Editing a nanobody against an XRE family transcriptional regulator

The surface covered by this nanobody has a helical part, where hydrophobic side chains lie beside acidic ones, and a stretch of loop and strand near the C-terminus that carries prolines and aromatic residues. It belongs to an XRE family transcriptional regulator from Coriobacteriia. All structures and binding effects here were computed, and none was measured.

Target sequence: MAVTLGRNVKRLRERDRINKTCFAAMVGIGRPQLNKIEKGTANVRLSMVEELADALETTPEKLLFEQFDPTSIAIPRKAPDWQFDPYS

Starting nanobody: QVQLVESGGGLVQPGGSLRLSCVASGFTITESKYVAMGWFRQAPGKEREGLSRIDGGSSGRTSYSDSVKGRFTISRDNAKNTVYLQMNSLKPEDTAVYYCARLKVAKNGAIVYAYWGQGTQVTVSS

Folding the sequences together gives this model.
């Protein structure tokens, strides 16, 4: 489960074109914790799984169990007009 | 596929009113607290300016720039997946292209990125 969660978090974050530093700040965790989550080596609370799913616009069930196709399109992958420093 | 379609622009006299609509498709505007909807405008020769924002999720919290507060009201119809901007007491300086935006936002409210609609022209002139 932790490996599937990590793979899906990474794939959906990259679909949304959000780098690790920005995504970690976005959901309120440190980048080291995000690294562990994406590698599948974190012990992640269910409340954090819910938070990650919300931020990635999916469900906890899909995030924990589904095999996301990296080419899948639920939201267009067109580049945003701009992205800013999350610490501003 | 995410799409935002603005409508309701046009020519109006000073002091008049317009209501802009933004129909969203490819996502649900209330589904995530990390996704907000906003209105921006860009006058010729000027930078795009943020006007108003309505937060996603059940919150529906609204915010406004000082330049439009008290004159403009953002709202949404969740059943129609549509966001509105009611613009009252319009002035010639409100003349611009108005854009609906899908905003990815952080927990602290900061905008991470924006996806724009095509825009609708609003002209306020005698």
């Amino acid at each position: 489960m932790a490996v599937t969660l990590g793979r899906n978090v990474k794939r959906l974050r990259e679909r949304d074109r959000i780098n690790k530093t920005c995504f970690a700040a976005m959901v309120g965790i440190g980048r080291p914790q995000l690294n562990k989550i994406e590698k599948g080596t974190a012990n992640v609370r269910l409340s954090m799984v819910e938070e990650l799913a919300d931020a990635l616009e999916t469900t906890p069930e899909k995030l924990l169990f589904e095999q996301f196709d990296p080419t899948s399109i639920a939201i267009p992958r067109k580049a945003p007009d701009w992205q800013f420093d999350p610490y501003s | 596929q995410v799409q935002l379609v603005e409508s309701g622009g046009g020519l109006v006299q000073p002091g008049g009113s317009l209501r802009l609509s933004c129909v969203a498709s490819g996502f649900t505007i209330t589904e995530s607290k990390y996704v907000a909807m906003g209105w921006f405008r860009q006058a010729p020769g000027k930078e795009r300016e943020g006007l108003s924002r309505i937060d996603g999720g059940s919150s529906g919290r609204t915010s406004y720039s000082d330049s439009v507060k008290g004159r403009f009201t953002i709202s949404r119809d969740n059943a129609k997946n549509t966001v509105y901007l009611q613009m009252n007491s319009l002035k010639p300086e409100d003349t611009a292209v108005y854009y609906c935006a899908r905003l990815k936002v952080a927990k602290n409210g900061a905008i991470v990125y924006a996806y724009w609609g095509q825009g609708t022209q609003v002209t306020v002139s005698s």

Numbering runs sequentially along each chain and follows no antibody scheme. Each round edited the best nanobody so far, the incumbent, and was compared with it.

Round 1 tried K107G in CDR3. The lysine formed a salt bridge with target E51, lay against V27 and shared a backbone hydrogen bond with M26. The variant came out behind in the prediction and had no reliable pose. Glycine removes the charge and loosens the backbone, and either could have hurt.

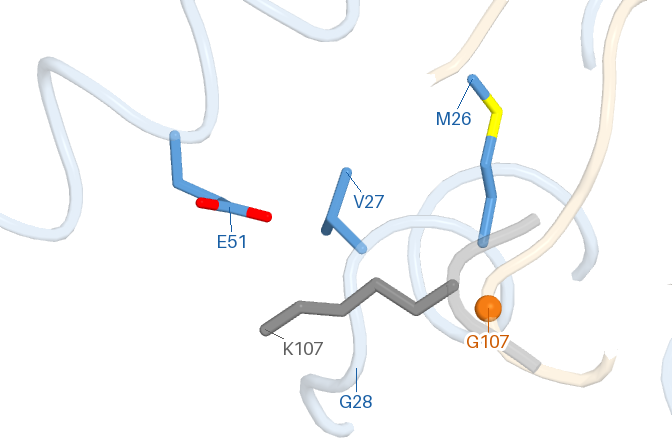
K107G overlaid on the earlier pose, with the old side chain gray, the new residue orange, and target M26, V27 and E51 blue. In every panel, a dashed line is a polar contact in that particular model; the text counts only contacts that most of the models share.

Round 2 made A106I, at a CDR3 alanine resting on target M26. The predicted effect was negative. The binder could not be placed with confidence, perhaps because a branched side chain needs more room than this spot offers.

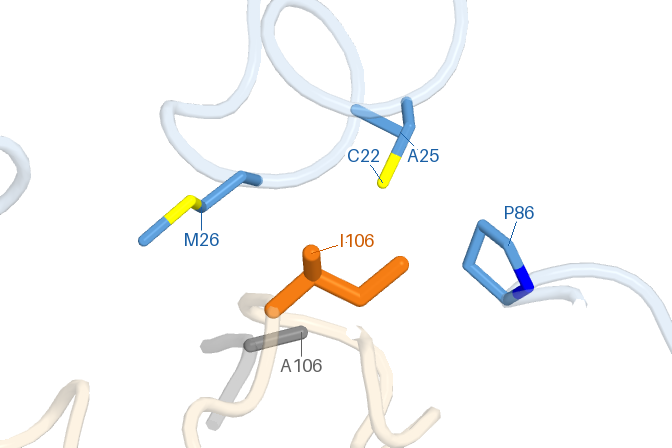
A106I beside target C22, A25 and M26.

Round 3 combined E31G+I111M. E31 in CDR1 only grazed target D54, while I111 in CDR3 sat against target W82 and F84. The pair came out ahead in the prediction and became the incumbent. G31 remained peripheral and M111 touched only W82. The pose shifted, and target E51 lost its packing with binder Y34 and its salt bridge with binder K107. Removing an acid near an acidic surface may have helped, but the edits were not separated.

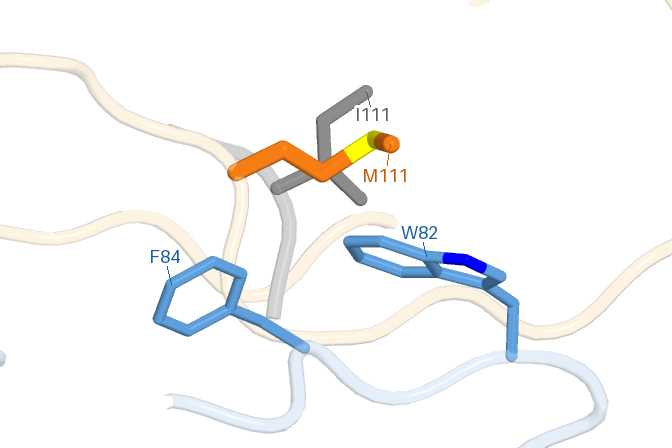
I111M with target W82 and F84.

Round 4 repeated A106I on the new incumbent, whose alanine still met target M26. It again fell behind in the prediction. Isoleucine reached M26 in a shifted pose with some new packing, including framework F40 against target W82. However, binder K107 and V112 lost contacts with M26, and binder Y34 left target V27. The added bulk seems to have displaced its neighbours.

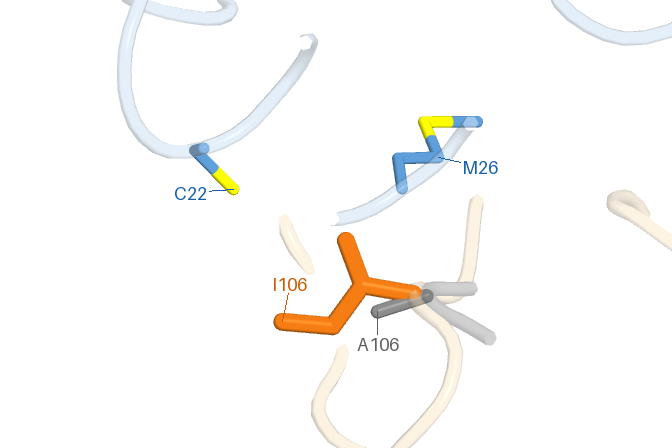
A106I near target C22 and M26, with the old binder overlaid on the new pose.

Round 5 introduced K33Y+Y34H+K104N. In CDR1, K33 paired with target E51, while Y34 hydrogen-bonded to that acid and covered target M26, V27, D54 and A55. K104 in CDR3 touched target M26, bonded to the A55 backbone and paired with E57. The predicted effect was strongly negative, with no dependable pose. Taking lysines away from an acidic surface is a plausible cause, though the histidine may share the blame.

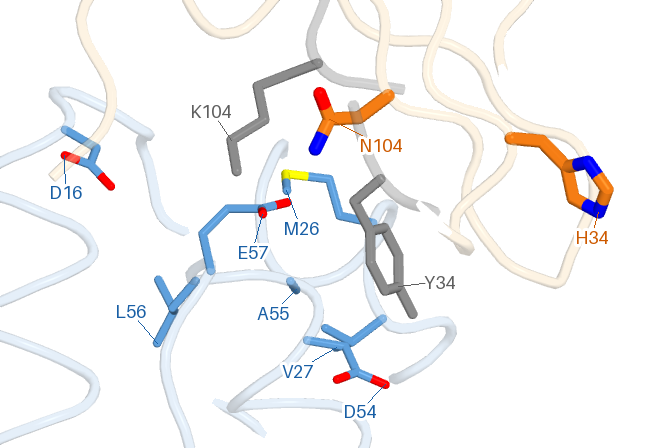
K104N and Y34H among target M26, D54, A55 and E57.

Round 6 paired A106F+V112P in CDR3. Both original residues touched target M26, and V112 also shared a backbone hydrogen bond with target F84. The variant landed far behind in the prediction and could not be placed reliably. Proline lacks the amide hydrogen used in backbone pairing, and phenylalanine may have crowded M26.

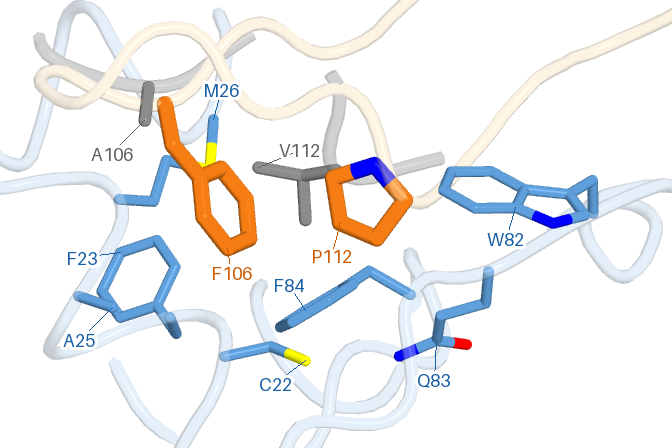
V112P and A106F overlaid on the earlier pose, near target M26, W82 and F84.

Round 7 tested Y34F, removing the hydroxyl that bonded to target E51. The predicted effect was negative. The ring still covered target M26, V27, D54 and A55, and a shift in pose brought binder M111 onto target F84. The hydrogen bond was gone, which suggests that an aromatic ring here benefited from its polar tip.

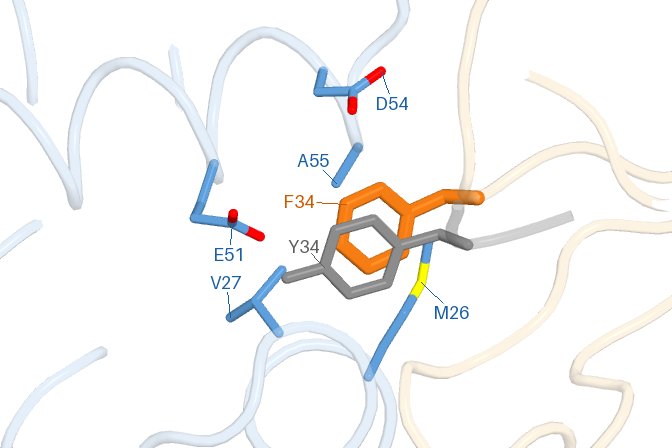
Y34F with target M26, V27, E51, D54 and A55.

Round 8 brought S32T+K107S. S32 in CDR1 hydrogen-bonded to the side chain and backbone of target D54, and K107 held the target's M26 backbone and touched V27. This came out far behind in the prediction, without a trustworthy pose. Threonine's methyl may have disturbed a close polar fit, or serine may have been too short to replace lysine.

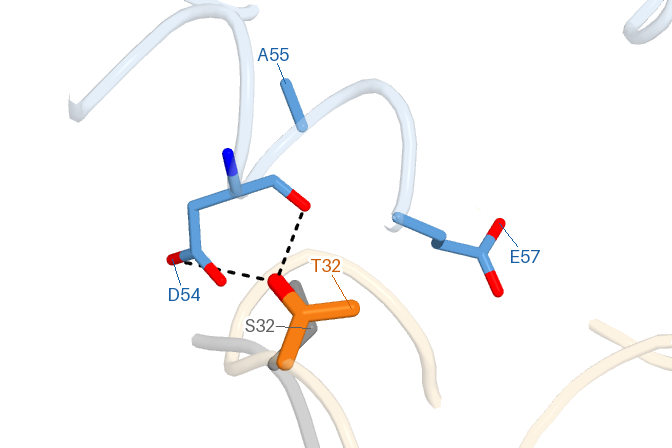
S32T near target D54, A55 and E57.

Round 9 made Y113T in CDR3, where the ring lay against target I18, P80 and Q83. The predicted effect was positive, and the edit was carried forward. Threonine only brushed target I18, P80 and W82, so the contacts do not explain the gain. Possibly the smaller residue let the loop settle more easily.

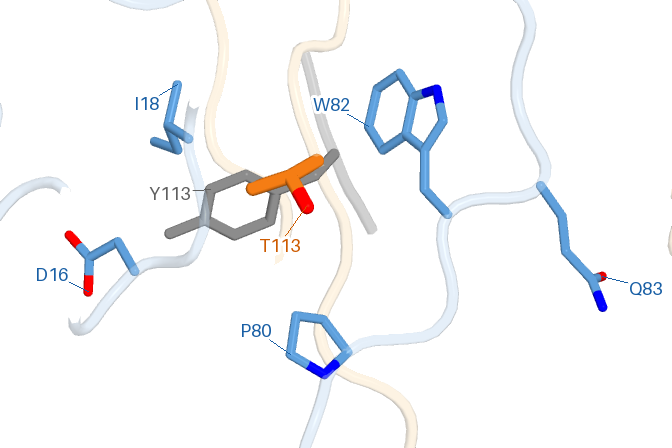
Y113T among target I18, P80, W82 and Q83.

Round 10 tried Y34F+Y115A. Y34 covered the helical patch and bonded to target E51, while Y115 in CDR3 leaned on target K78. The pair trailed the incumbent in the prediction. F34 kept the patch but lost E51, A115 made no lasting contact, and binder K104 came off target I18. Both edits removed interactions, so both may have contributed.

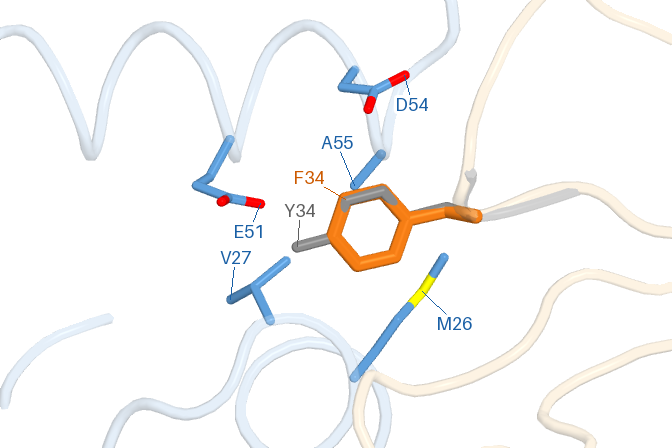
Y34F beside target M26, V27 and E51.

Round 11 combined Y34F+R102L, changing the same tyrosine and a CDR3 arginine that paired with target E57 while lying near target R77. The predicted effect was large and negative. F34 again lost E51, L102 found no stable partner, and binder V35 lost its contact with E57. Since Y34F alone had cost less on an earlier incumbent, the arginine's salt bridge probably outweighed any repulsion from R77.

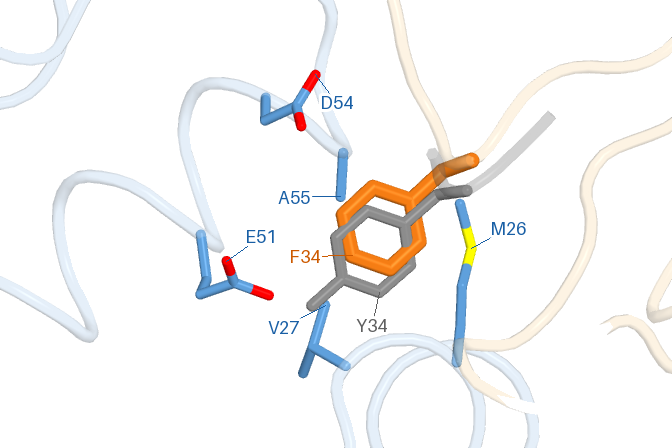
Y34F with target E51, D54 and A55.

Round 12 tested G31L+V112Y. G31 scarcely reached target D54, and V112 rested on target M26. The variant came out behind in the prediction. L31 stayed marginal, while Y112 kept M26 and added target C22. These contacts give no clear reason for the loss.

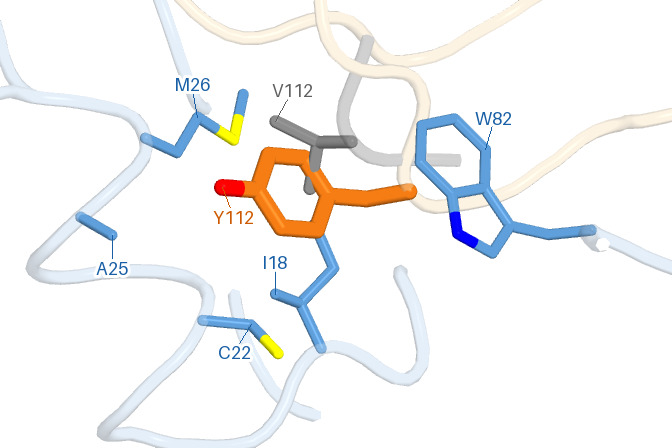
V112Y near target C22, A25 and M26.

Round 13 made K107R. In this incumbent the lysine bonded to the backbones of target M26 and V27, lay against V27 and E51, and again formed the E51 salt bridge. The prediction was about level, so lysine stayed. Arginine kept the hydrogen bonds and the salt bridge, suggesting that either long, positive side chain can serve.

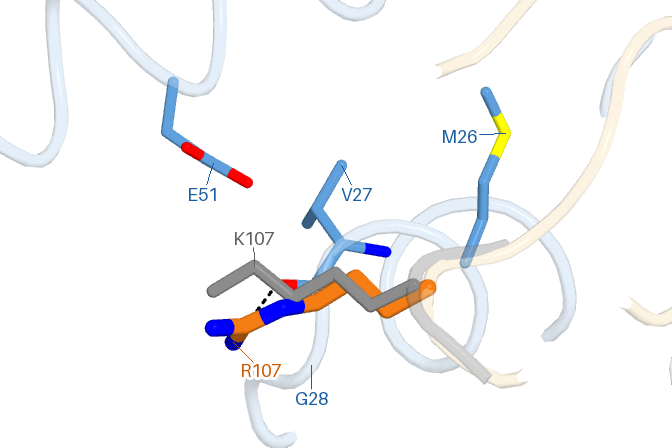
K107R with target M26, V27 and E51.

Round 14 changed CDR1 with F27A+K33R+Y34M. Binder F27 grazed target E57, K33 paired with target E51, and Y34 covered the helical patch and bonded to E51. The set came out ahead in the prediction and became the incumbent. A27 only brushed target R77, R33 formed a salt bridge with target D54, and M34 covered target M26, D54 and A55. Binder Q1 gained contact with target K78, and binder A114 with target W82. Meanwhile binder S32 lost its bond to the D54 side chain, and K107 lost its M26 backbone bond and V27 packing. Flexible methionine and a relocated salt bridge may have suited each other, but no single edit can take the credit.

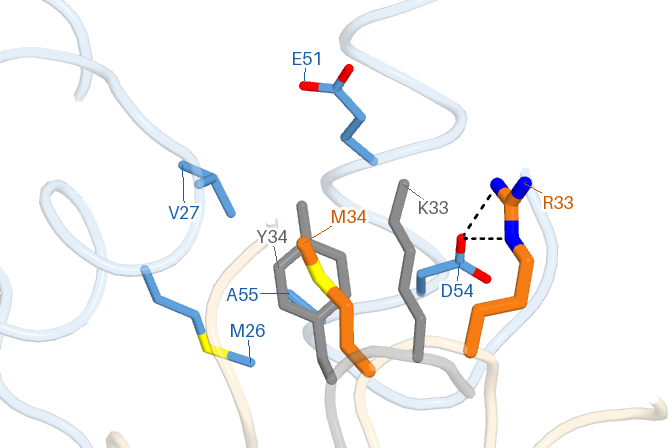
Y34M and K33R facing target M26, E51, D54 and A55.

Round 15 restored starting residues with M34Y+M111I+T113Y. M34 sat on the helical patch, M111 on target W82, and T113 by now against target I18, P80 and Q83. The predicted effect was strongly negative. Y34 regained target V27 and the E51 bond, and I111 and Y113 kept their predecessors' partners. However, binder R33, V35 and K104 lost packing with target D54, E57 and D16, respectively. The restored side chains may have compromised the fit along these acids.

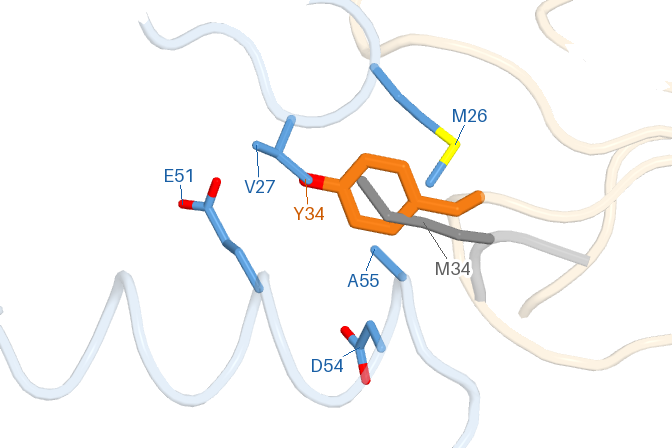
M34Y beside target M26, V27 and E51.

Round 16 introduced A106S+K107E+V112P. A106 and V112 touched target M26, V112 bonded to the target's F84 backbone, and K107 paired with target E51. The variant fell far behind in the prediction, and no convincing pose emerged. Glutamate would be expected to repel E51 and proline to disrupt backbone pairing, though the individual costs are unknown.

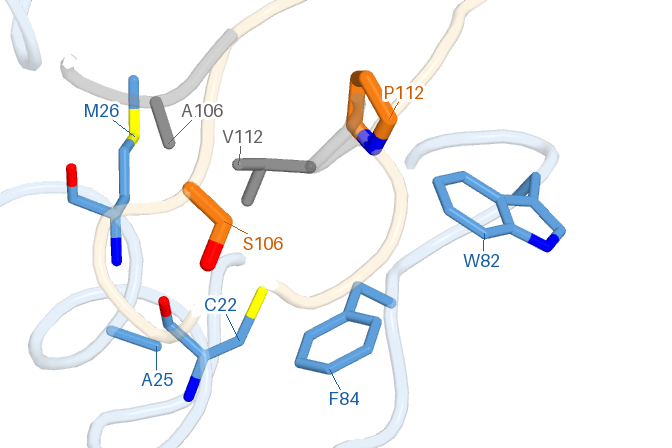
V112P and A106S overlaid on the earlier pose, near target M26 and F84.

Round 17 tried Y115R. The tyrosine lay along target K78, A79 and P80 and bonded to the K78 backbone. The predicted effect was sharply negative. Arginine held no consistent contact, the pose moved, and binder Q1 lost K78 as well. A ring probably suits this loop better than a positive charge close to target R77 and K78.

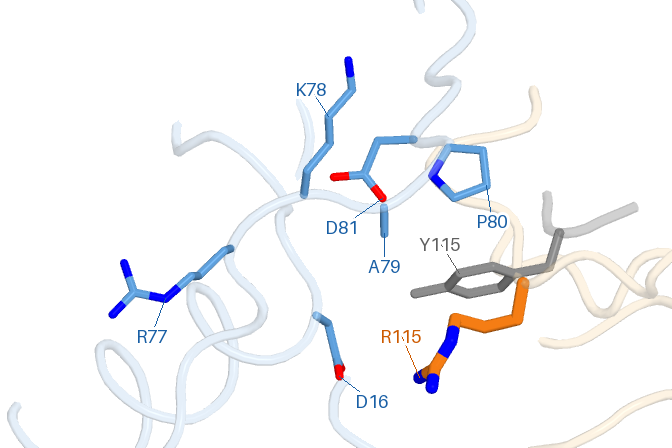
Y115R near target R77, K78, A79 and P80.

Round 18 made K104A. This lysine formed salt bridges with target D16 and E57, bonded to the A55 backbone and lay against I18 and M26. Alanine came out far behind in the prediction, with no reliable placement. Lysine seems to fit because its hydrocarbon stem meets the hydrophobic residues while its charged tip reaches the acids, a span that a methyl group cannot cover.

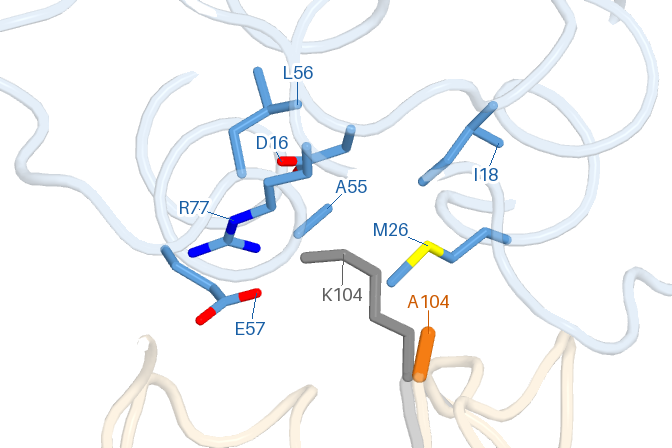
K104A overlaid on the earlier pose, among target D16, I18, M26 and E57.

Round 19 paired S32R+A114K. S32 bonded to the backbone of target D54 and touched E57, while A114 in CDR3 made backbone hydrogen bonds with target D81 and W82. The predicted effect was heavily negative. K114 kept those bonds, and R32 formed a salt bridge with D54, but binder R33 moved from D54 to E51. The neighbouring arginines may have competed for one acid, although a cost from K114 cannot be excluded.

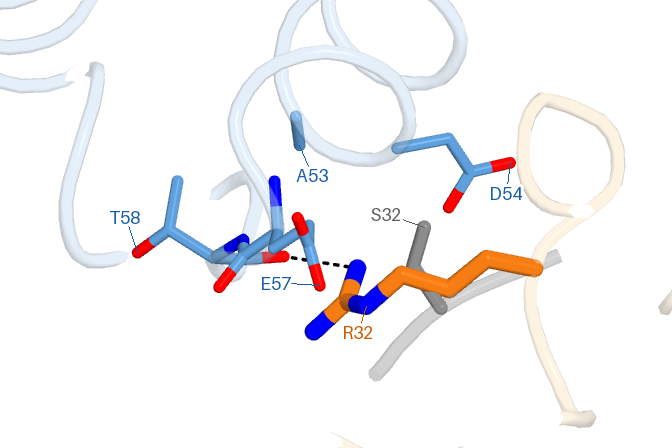
S32R with target D54 and E57.

The best design was the one from round 14, carrying F27A+E31G+K33R+Y34M+I111M+Y113T. It came out far ahead of the start in the prediction, with moderate confidence in its modelled interface.

Final nanobody: QVQLVESGGGLVQPGGSLRLSCVASGATITGSRMVAMGWFRQAPGKEREGLSRIDGGSSGRTSYSDSVKGRFTISRDNAKNTVYLQMNSLKPEDTAVYYCARLKVAKNGAMVTAYWGQGTQVTVSS

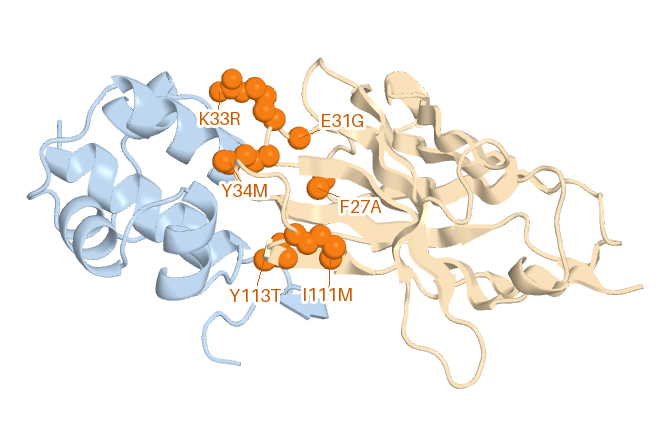
The whole final complex, with the target pale blue, the binder pale orange, and side chains that differ from the start as orange spheres.

Against this target, the predictions favor well-placed positive side chains facing the acids. The clearest case is binder K104, which reaches target D16 and E57. It is joined by R102 at target E57, lysine or arginine at 107 near target E51, and R33 at target D54. Around target M26 they favor modest hydrophobic residues, namely binder A106, V112 and M34. That methionine is supported only in combination with other edits, and where position 34 was aromatic, tyrosine did better than phenylalanine.

Along the target's C-terminal stretch, the predictions favor tyrosine at binder 115, a small residue such as threonine at 113, a hydrophobic residue at 111 against target W82, and a backbone free to hydrogen-bond at 112 and 114. They argue against bulk at 106, stripping the side chain from 104 or 107, and arginine at 115. Proline at 112, an acid at 107, leucine at 102 and larger residues at 32 also look best avoided, though each was seen only alongside other edits.